# A nanobody against a Crp/Fnr family transcriptional regulator

The target was a Crp/Fnr family transcriptional regulator from Desulfitobacteriaceae, possibly one domain of it.

Target sequence: MLISNSQMDLQWIERPVRDIVVRHTLSKGTKVRFKKRTVIIEEGSIVQHAYVIFKGWAAYYLSNPCGQARIASLVGPLRSFGLGPALDQLPVKVSIVAVEDCEMYRVSRSDLIQAMQEDVNFGIEMVSVVNMRVRSILEGANIFSSLSTPEQRLIYYFISLLQSEGVKEDGEWYALPVNLCHEQIGEIIDTSRITVCRMFNRFKQTEKLKMEHNRIYIHKKFVENYLRTELLSSFLL

Starting nanobody, numbered sequentially: DVQLQASGGGSVQAGGSLRLSCVASQNIFRFSTLGWYRQVPGSQRERVALILKSIIDYAGSVEGRFTISRDNAKNSIYLQMNNLKPEDSAVYYCRAASGRAYWGQGTQVTVSS

Folding the sequences together gives this model.
């Protein structure tokens, strides 16, 4: 198998938090639920809670000076958001939107501080989580400059999801772990919704991609060909 | 610096409608996030409606009754409020953000039973 579960920092996708964060979150946090398309944190706000996701996916939306927004990161089960902003109390630069129905625990700023006072290893892991996001952004910037076409970026994005969540196989297909619309995919890979639609139609016609029950499947051979020829070379640069 | 001017508030009987307007001093297409908030004295300001790109998010208490919209040519954000209830009475504020947030001064909505 060319695709493996990896702890590498990947553009858009972060590794899960360690168990110590989960334990403190369950102990001190409050369960909350968000429907798909809910804006959980809006840019410019001061955040009072950190969150750990247990079910579903959320996206970091980052705006540019022209009023456009891109998805800078995806956070799935056992990932966190809001840790840094809850502690520093400065206005956030991102919006965080549920892209699926989500189940999370939220932890207040005061409970985060208490957890750090009670357990230095929780504090160390919190710093690691923040640094993980920085590494993901830096690695993404490095790799993104090497992937010049929307198709290359799309396939890298699919591979990143499969590597971070573990491969789920269904015959000759890999199943993607999150449902995103064409507009959201365009916001991830920095291209128009129309370009994404055209790529998807072409891939469906050539049996490289299929959609079933609102889930995206990508053919194993299509992914594996990319791993052998294009993605490995980008890791050497 | 961006200034936002909210208007369109007033008094209306329950079941009535109002349309709030918010005019920006500069082009609103430069903002990724546009929204309406409301505040009742003694409570925290709560989000009513938000536009983020194609995502439109409403508070559960107003979904189906309120509609947020924008007109980039007029640098305006709107909130159409239908089937108003006494609990909708509040000062309504518009907001525009793209990293930094700007707020309108608010417009009073009073819904009598």
């Amino acid at each position: 198998m060319l695709i493996s579960n990896s702890q590498m920092d990947l553009q858009w996708i972060e590794r899960p938090v360690r168990d110590i964060v989960v334990r403190h979150t369950l102990s001190k946090g409050t369960k909350v639920r968000f429907k798909k398309r809910t804006v959980i944190i809006e840019e410019g706000s001061i955040v009072q809670h950190a969150y750990v996701i247990f079910k579903g996916w959320a996206a970091y939306y980052l705006s540019n000076p022209c009023g456009q927004a891109r998805i800078a990161s995806l956070v799935g089960p056992l990932r966190s958001f809001g840790l840094g902003p809850a502690l520093d109390q400065l206005p956030v630069k991102v919006s965080i939107v549920a892209v699926e129905d989500c189940e999370m625990y939220r932890v207040s700023r005061s409970d985060l501080i208490q957890a750090m006072q009670e357990d230095v290893n929780f504090g160390i892991e919190m710093v690691s989580v923040v640094n993980m996001r920085v590494r993901s952004i830096l690695e993404g910037a490095n790799i993104f400059s090497s992937l010049s076409t929307p198709e290359q970026r799309l396939i890298y994005y699919f591979i990143s999801l499969l590597q971070s969540e573990g491969v789920k196989e269904d015959g000759e297909w890999y199943a993607l772990p999150v449902n995103l619309c064409h507009e959201q995919i365009g916001e991830i890979i920095d291209t128009s919704r129309i370009t994404v639609c055209r790529m998807f139609n072409r891939f469906k016609q050539t049996e490289k991609l299929k959609m079933e029950h609102n889930r995206i499947y990508i053919h194993k051979k299509f992914v594996e060909n990319y791993l052998r020829t294009e993605l490995l070379s980008s890791f050497l640069l | 610096d961006v200034q936002l001017q909210a208007s369109g508030g007033g008094s209306v009987q329950a079941g009535g409608s109002l349309r709030l307007s918010c005019v920006a001093s500069q082009n609103i297409f430069r903002f990724s996030t546009l929204g309406w908030y409301r505040q009742v004295p003694g409570s925290q300001r709560e989000r009513v409606a938000l536009i983020l790109k194609s995502i439109i998010d409403y508070a559960g208490s107003v979904e189906g009754r309120f509609t947020i919209s924008r007109d980039n040519a007029k640098n305006s954000i709107y909130l159409q409020m239908n089937n108003l209830k006494p609990e909708d009475s509040a000062v309504y504020y518009c907001r525009a953000a793209s990293g930094r947030a700007y707020w309108g001064q608010g417009t009073q909505v009073t819904v009598s039973s």

All structures and binding outcomes here were computed by a model, and none was measured experimentally.

## Trial 1: S98L

The binder's Ser98, in CDR3, hydrogen-bonded to the target's Ser63 and, through its backbone, to Glu43. With S98L, the modelled complex seemed more loosely bound, and the starting design remained the running best. The variant had no reliable pose; losing the serine hydroxyl may have mattered in this setting.

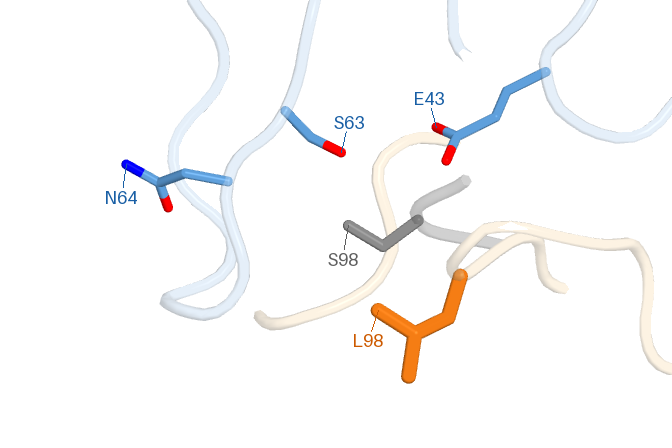
S98L beside Glu43, Ser63 and Asn64, with the old side chain gray, the new one orange and target residues blue. Dashes in these pictures mark polar contacts in a single prediction; some don't hold up in repeat predictions, and the text doesn't count them.

## Trial 2: G99Y

Gly99, in CDR3, made a backbone hydrogen bond to the target's Glu43. G99Y was predicted to be roughly neutral for binding and was not kept. Tyr99 bonded through its backbone to Ser63 and packed against Asn64 and Pro65, while the binder's Ala97 and Ser98 lost contact with Glu43. Gains and losses probably cancelled.

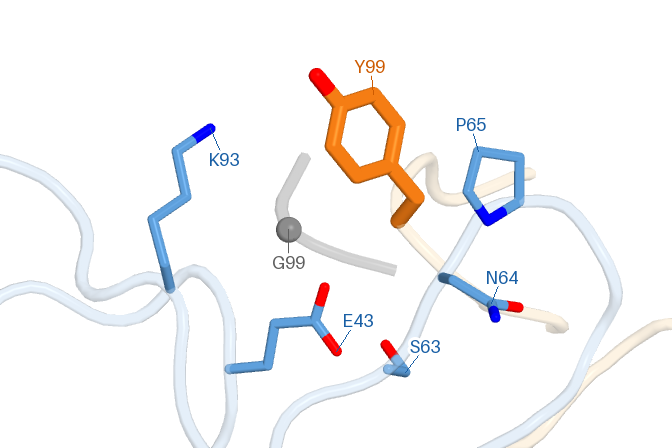
G99Y with target Glu43, Ser63, Asn64, Pro65 and Lys93.

## Trial 3: F29R/F31E/A97S

In CDR1, Phe29 grazed the target's Cys66 and Gly67, and Phe31 grazed Gly67; Ala97 of CDR3 rested against Glu43. F29R/F31E/A97S was expected to lower affinity sharply and was discarded. No dependable pose emerged, and the three edits could not be judged separately.

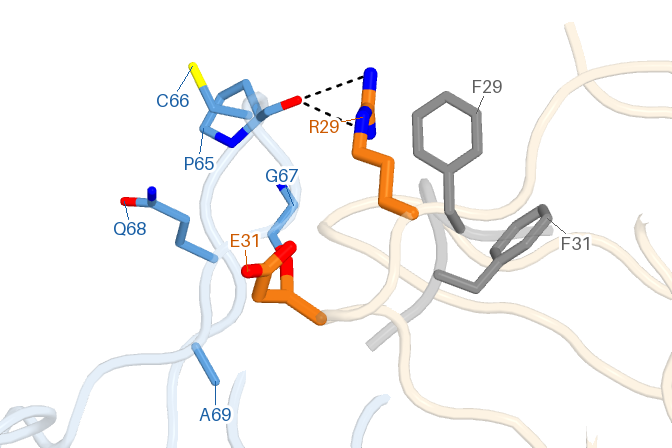
F29R and F31E near target residues Pro65 through Ala69.

## Trial 4: G99S

G99S added a small polar side chain where the binder's backbone bonded to the target's Glu43. This binder was predicted to bind much more weakly than the running best and was dropped. Its placement was uncertain, and since tyrosine had been tolerated, simple crowding seemed an unlikely cause.

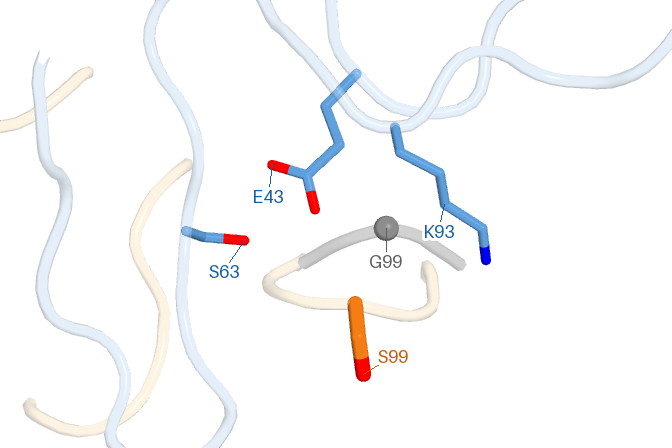
G99S with target Glu43, Ser63 and Lys93.

## Trial 5: D57N

Asp57, in CDR2, packed against the target's Thr38 and hydrogen-bonded to the backbone of Val39. Where D57N was made, predicted affinity climbed steeply, and the variant became the running best.

Asn57 bonded to the backbones of both Arg37 and Val39 and lay against Thr38 and Val39. An amide can donate as well as accept hydrogen bonds, whereas a charged carboxylate only accepts, so asparagine probably matched this exposed backbone better. Elsewhere, the binder's Gly99 gained a backbone bond with Gly44, while Arg47 stopped packing on Val39 and Ser98 lost its bond to Glu43.

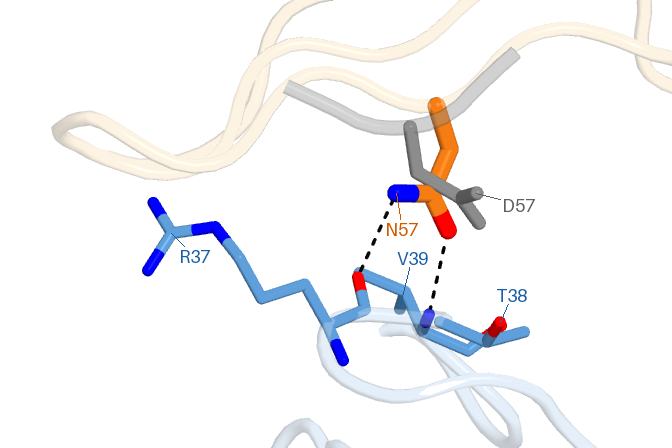
D57N with target Arg37, Thr38 and Val39.

## Trial 6: F29Y/I55D/A97M

Ile55, in CDR2, nestled against the target's Arg37, Tyr61 and Val97; Phe29 brushed Cys66 and Gly67, and Ala97 met Glu43. When F29Y/I55D/A97M went into the binder, computed affinity fell steeply, and the edits were dropped. No credible pose remained. Placing a charge in isoleucine's largely nonpolar niche was a plausible cause, though not an isolated one.

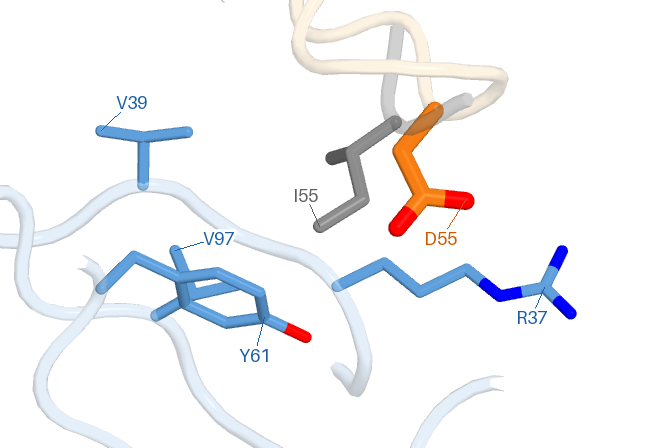
I55D with target Arg37, Val39, Tyr61 and Val97.

## Trial 7: T33E

Thr33, in CDR1, packed against and hydrogen-bonded to the target's Glu43. With T33E, the modelled complex seemed far more loosely bound, so threonine stayed. The pose was unresolved, but a new carboxylate would probably be repelled by Glu42 and Glu43.

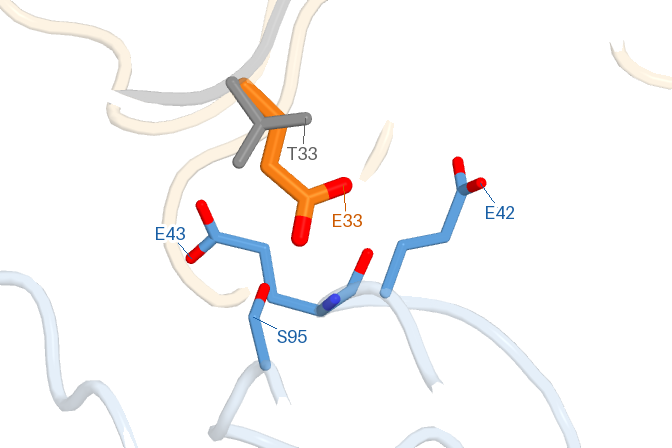
T33E, laid onto the earlier design's pose, with target Glu42, Glu43 and Ser95.

## Trial 8: F29L/S32L/K53I

Ser32, in CDR1, hydrogen-bonded to the target's Glu43 and Ser63 and touched Gly67. Lys53, in CDR2, packed against Ala69 and formed a salt bridge with Glu187, while Phe29 lay at the margin. F29L/S32L/K53I was likely, by prediction, very detrimental to binding and was discarded. The model could not settle on a pose. Two polar contact residues had become hydrocarbons, and either loss might have contributed.

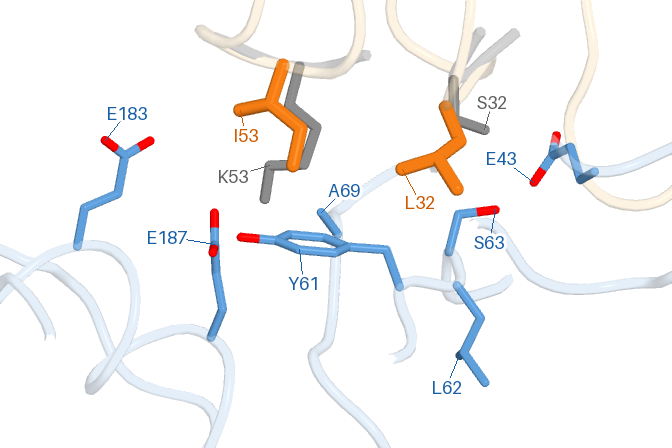
S32L and K53I with target residues including Glu43, Ser63, Ala69 and Glu187.

## Trial 9: S98L

In the Asn57 design, Ser98 hydrogen-bonded to the backbone of the target's Asn64. Here S98L was expected to leave affinity about intact, and it was not adopted.

Leu98 only skimmed Glu43. The binder's Arg30, Ser32 and Thr33 each lost a hydrogen bond, while Phe29 packed against Cys66, Lys53 bonded to Gly67 and Gly99 to Lys93. The contrast with trial 1 suggested that the stronger predicted hold at Asn57 let the interface absorb this rearrangement.

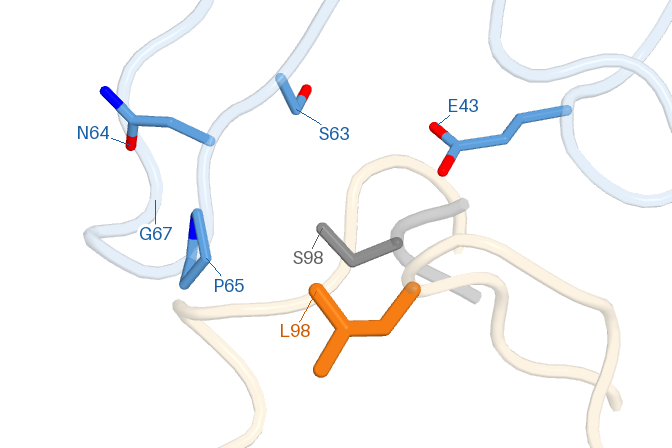
S98L with target Glu43, Ser63, Asn64, Pro65 and Gly67.

## Trial 10: L50P

Leu50, in CDR2, packed against the target's Val39 and Glu42. The L50P binder was predicted to bind far more weakly than the running best and was set aside. It lacked a trustworthy pose. Proline probably sacrificed leucine's reach and may also have distorted the backbone.

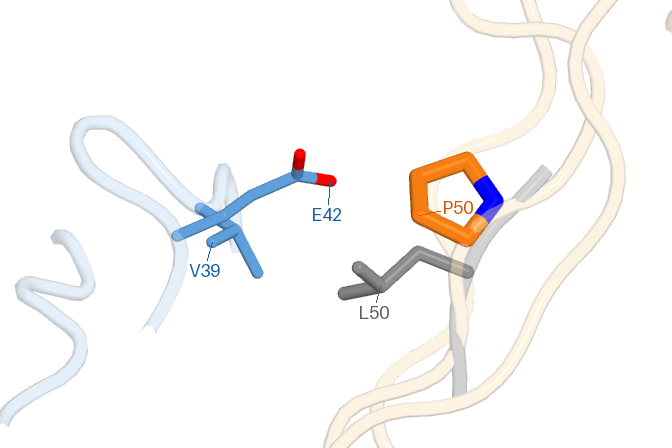
L50P with target Val39 and Glu42.

## Trial 11: N57D/S98H/G99K

Asn57 held the target's backbone at Arg37 and Val39, Ser98 bonded to Asn64, and Gly99 to Glu43 and Gly44. Where N57D/S98H/G99K was made, predicted affinity slipped a long way, and the running best stood. No pose was convincing. Undoing the edit from trial 5 probably hurt, but the CDR3 edits could have contributed too.

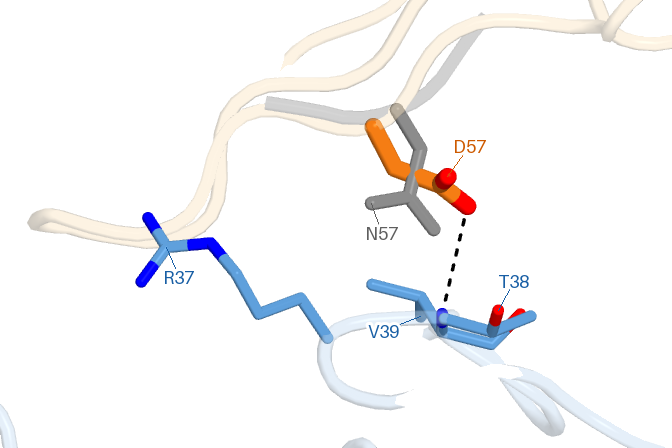
N57D with target Arg37, Thr38 and Val39.

## Trial 12: G99S

In the Asn57 design, Gly99 made backbone hydrogen bonds with the target's Glu43 and Gly44. When G99S went into this binder, computed affinity fell sharply, and glycine was retained. Ser99 kept the Glu43 bond but lost the one to Gly44. That could not fully explain the effect, because serine had also fared badly in trial 4, before that bond existed.

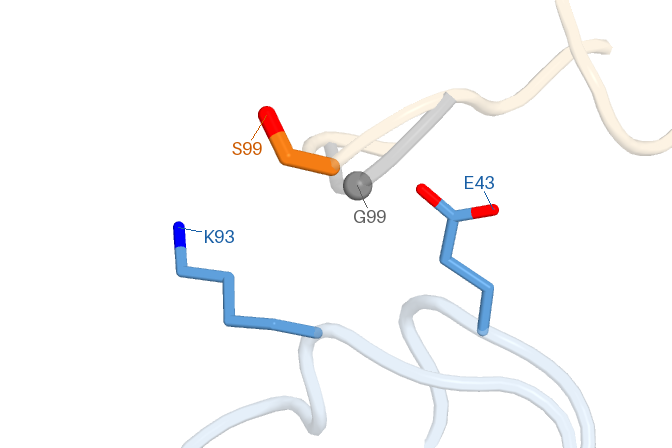
G99S with target Glu43 and Lys93.

## Trial 13: S32H/I55W/N57L

Ser32 bonded to the target's Glu43 and Ser63, Ile55 sat against Arg37, Tyr61 and Val97, and Asn57 engaged the nearby backbone. With S32H/I55W/N57L, the modelled complex seemed much more loosely bound, and the edits were rejected. No firm pose was found. Added bulk at 32 or 55, or the missing amide at 57, could each have been responsible.

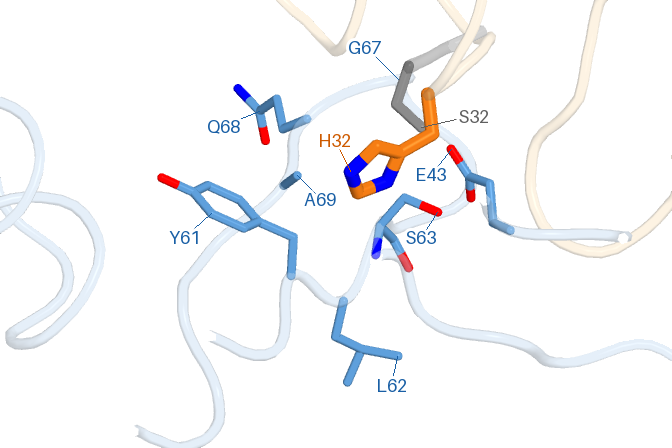
S32H, laid onto the earlier design's pose, with target residues including Glu43, Tyr61, Ser63 and Gly67.

## Trial 14: K53G

Lys53 lay against the target's Ala69 and paired with Glu187. K53G was predicted to be strongly detrimental to binding, so lysine stayed. The variant could not be placed reliably. Glycine removed both packing and charge and may have loosened CDR2, so the salt bridge was only one candidate explanation.

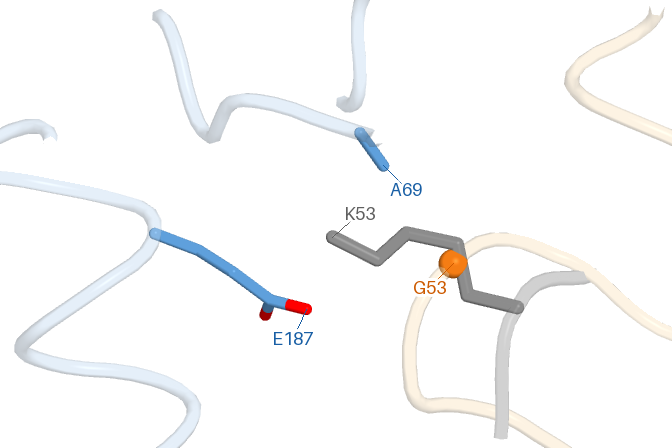
K53G with target Ala69 and Glu187.

## Trial 15: F31Y/K53L/G99K

Phe31 brushed the target's Gly67, Lys53 paired with Glu187, and Gly99 bonded to Glu43 and Gly44. F31Y/K53L/G99K was expected to lower affinity greatly and was not kept. The pose was again uncertain. The result fitted a need for lysine at 53, although Lys99, near the target's Lys93, was also suspect.

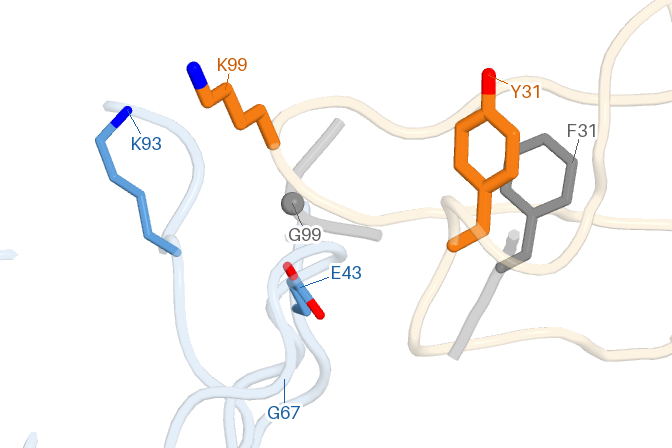
G99K and F31Y with target Glu43, Gly67 and Lys93.

## Trial 16: F29T/S54D/S98L

Ser54, in CDR2, hydrogen-bonded to the target's Glu183 and, through its backbone, to Arg37. Phe29 grazed Cys66 and Gly67, and Ser98 bonded to Asn64. The F29T/S54D/S98L binder was predicted to bind more strongly and became the running best.

Asp54 kept the backbone bond and added a salt bridge with Arg37, despite sitting near the like-charged Glu183. Thr29 and Leu98 made only glancing contacts. The binder's Gly99 gained a bond to Lys93, while Arg30 lost its bond with Gly67 and Thr33 left Glu43 for Glu42. The salt bridge was a plausible benefit, and S98L alone had been neutral in trial 9, but neither F29T nor S54D was tested separately.

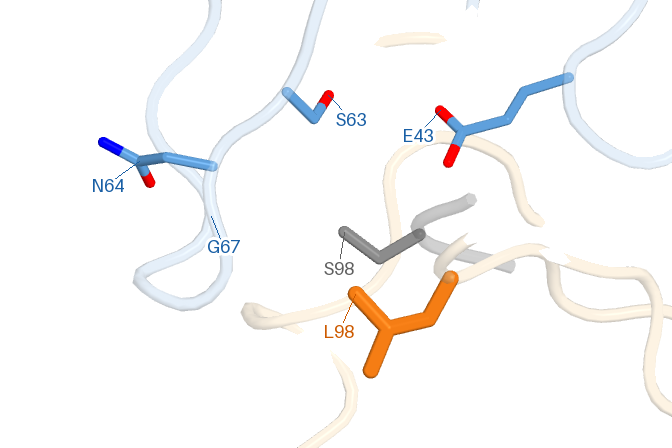
S98L with target Glu43, Ser63, Asn64 and Gly67.

## What the target wants from a binder

The best design carried F29T/S54D/D57N/S98L. It was predicted to bind far more strongly than the starting nanobody, with moderate confidence in its interface.

Final sequence: DVQLQASGGGSVQAGGSLRLSCVASQNITRFSTLGWYRQVPGSQRERVALILKDIINYAGSVEGRFTISRDNAKNSIYLQMNNLKPEDSAVYYCRAALGRAYWGQGTQVTVSS

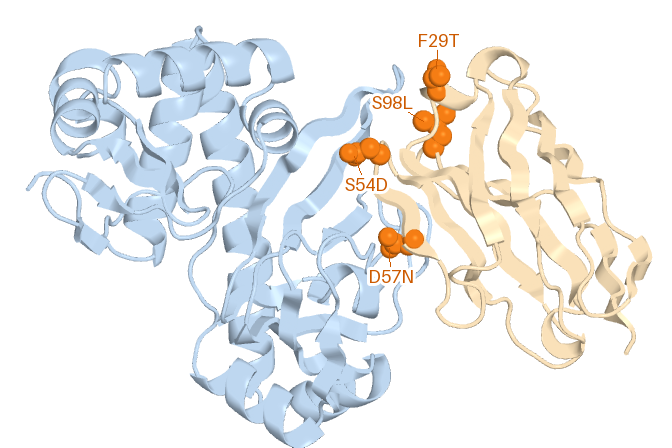
The final complex, with the target pale blue, the binder pale orange and side chains that differ from the start as orange spheres.

The predictions favored an amide at binder position 57, facing the target's backbone at Arg37 and Val39; this was the only gain traced to a single edit. Around it, they favored nonpolar Leu50 and Ile55 against Val39 and Arg37, and Lys53 opposite Glu187. Asp54 beside Arg37 had support only in combination.

The target's acidic Glu42 and Glu43 were met by hydrogen-bond donors and positive charges: the binder's Ser32 and Thr33, along with Tyr37, Arg47 and Arg95, which were never varied. Positions 29 and 98 appeared peripheral in the final design, and position 99 accommodated glycine or tyrosine.

The predictions disfavored glutamate at 33, proline at 50, glycine at 53 and, for unclear reasons, serine at 99. Less certainly, since the edits came in groups, they argued against bulk at 32, a nonpolar residue at 53, and aspartate or tryptophan at 55.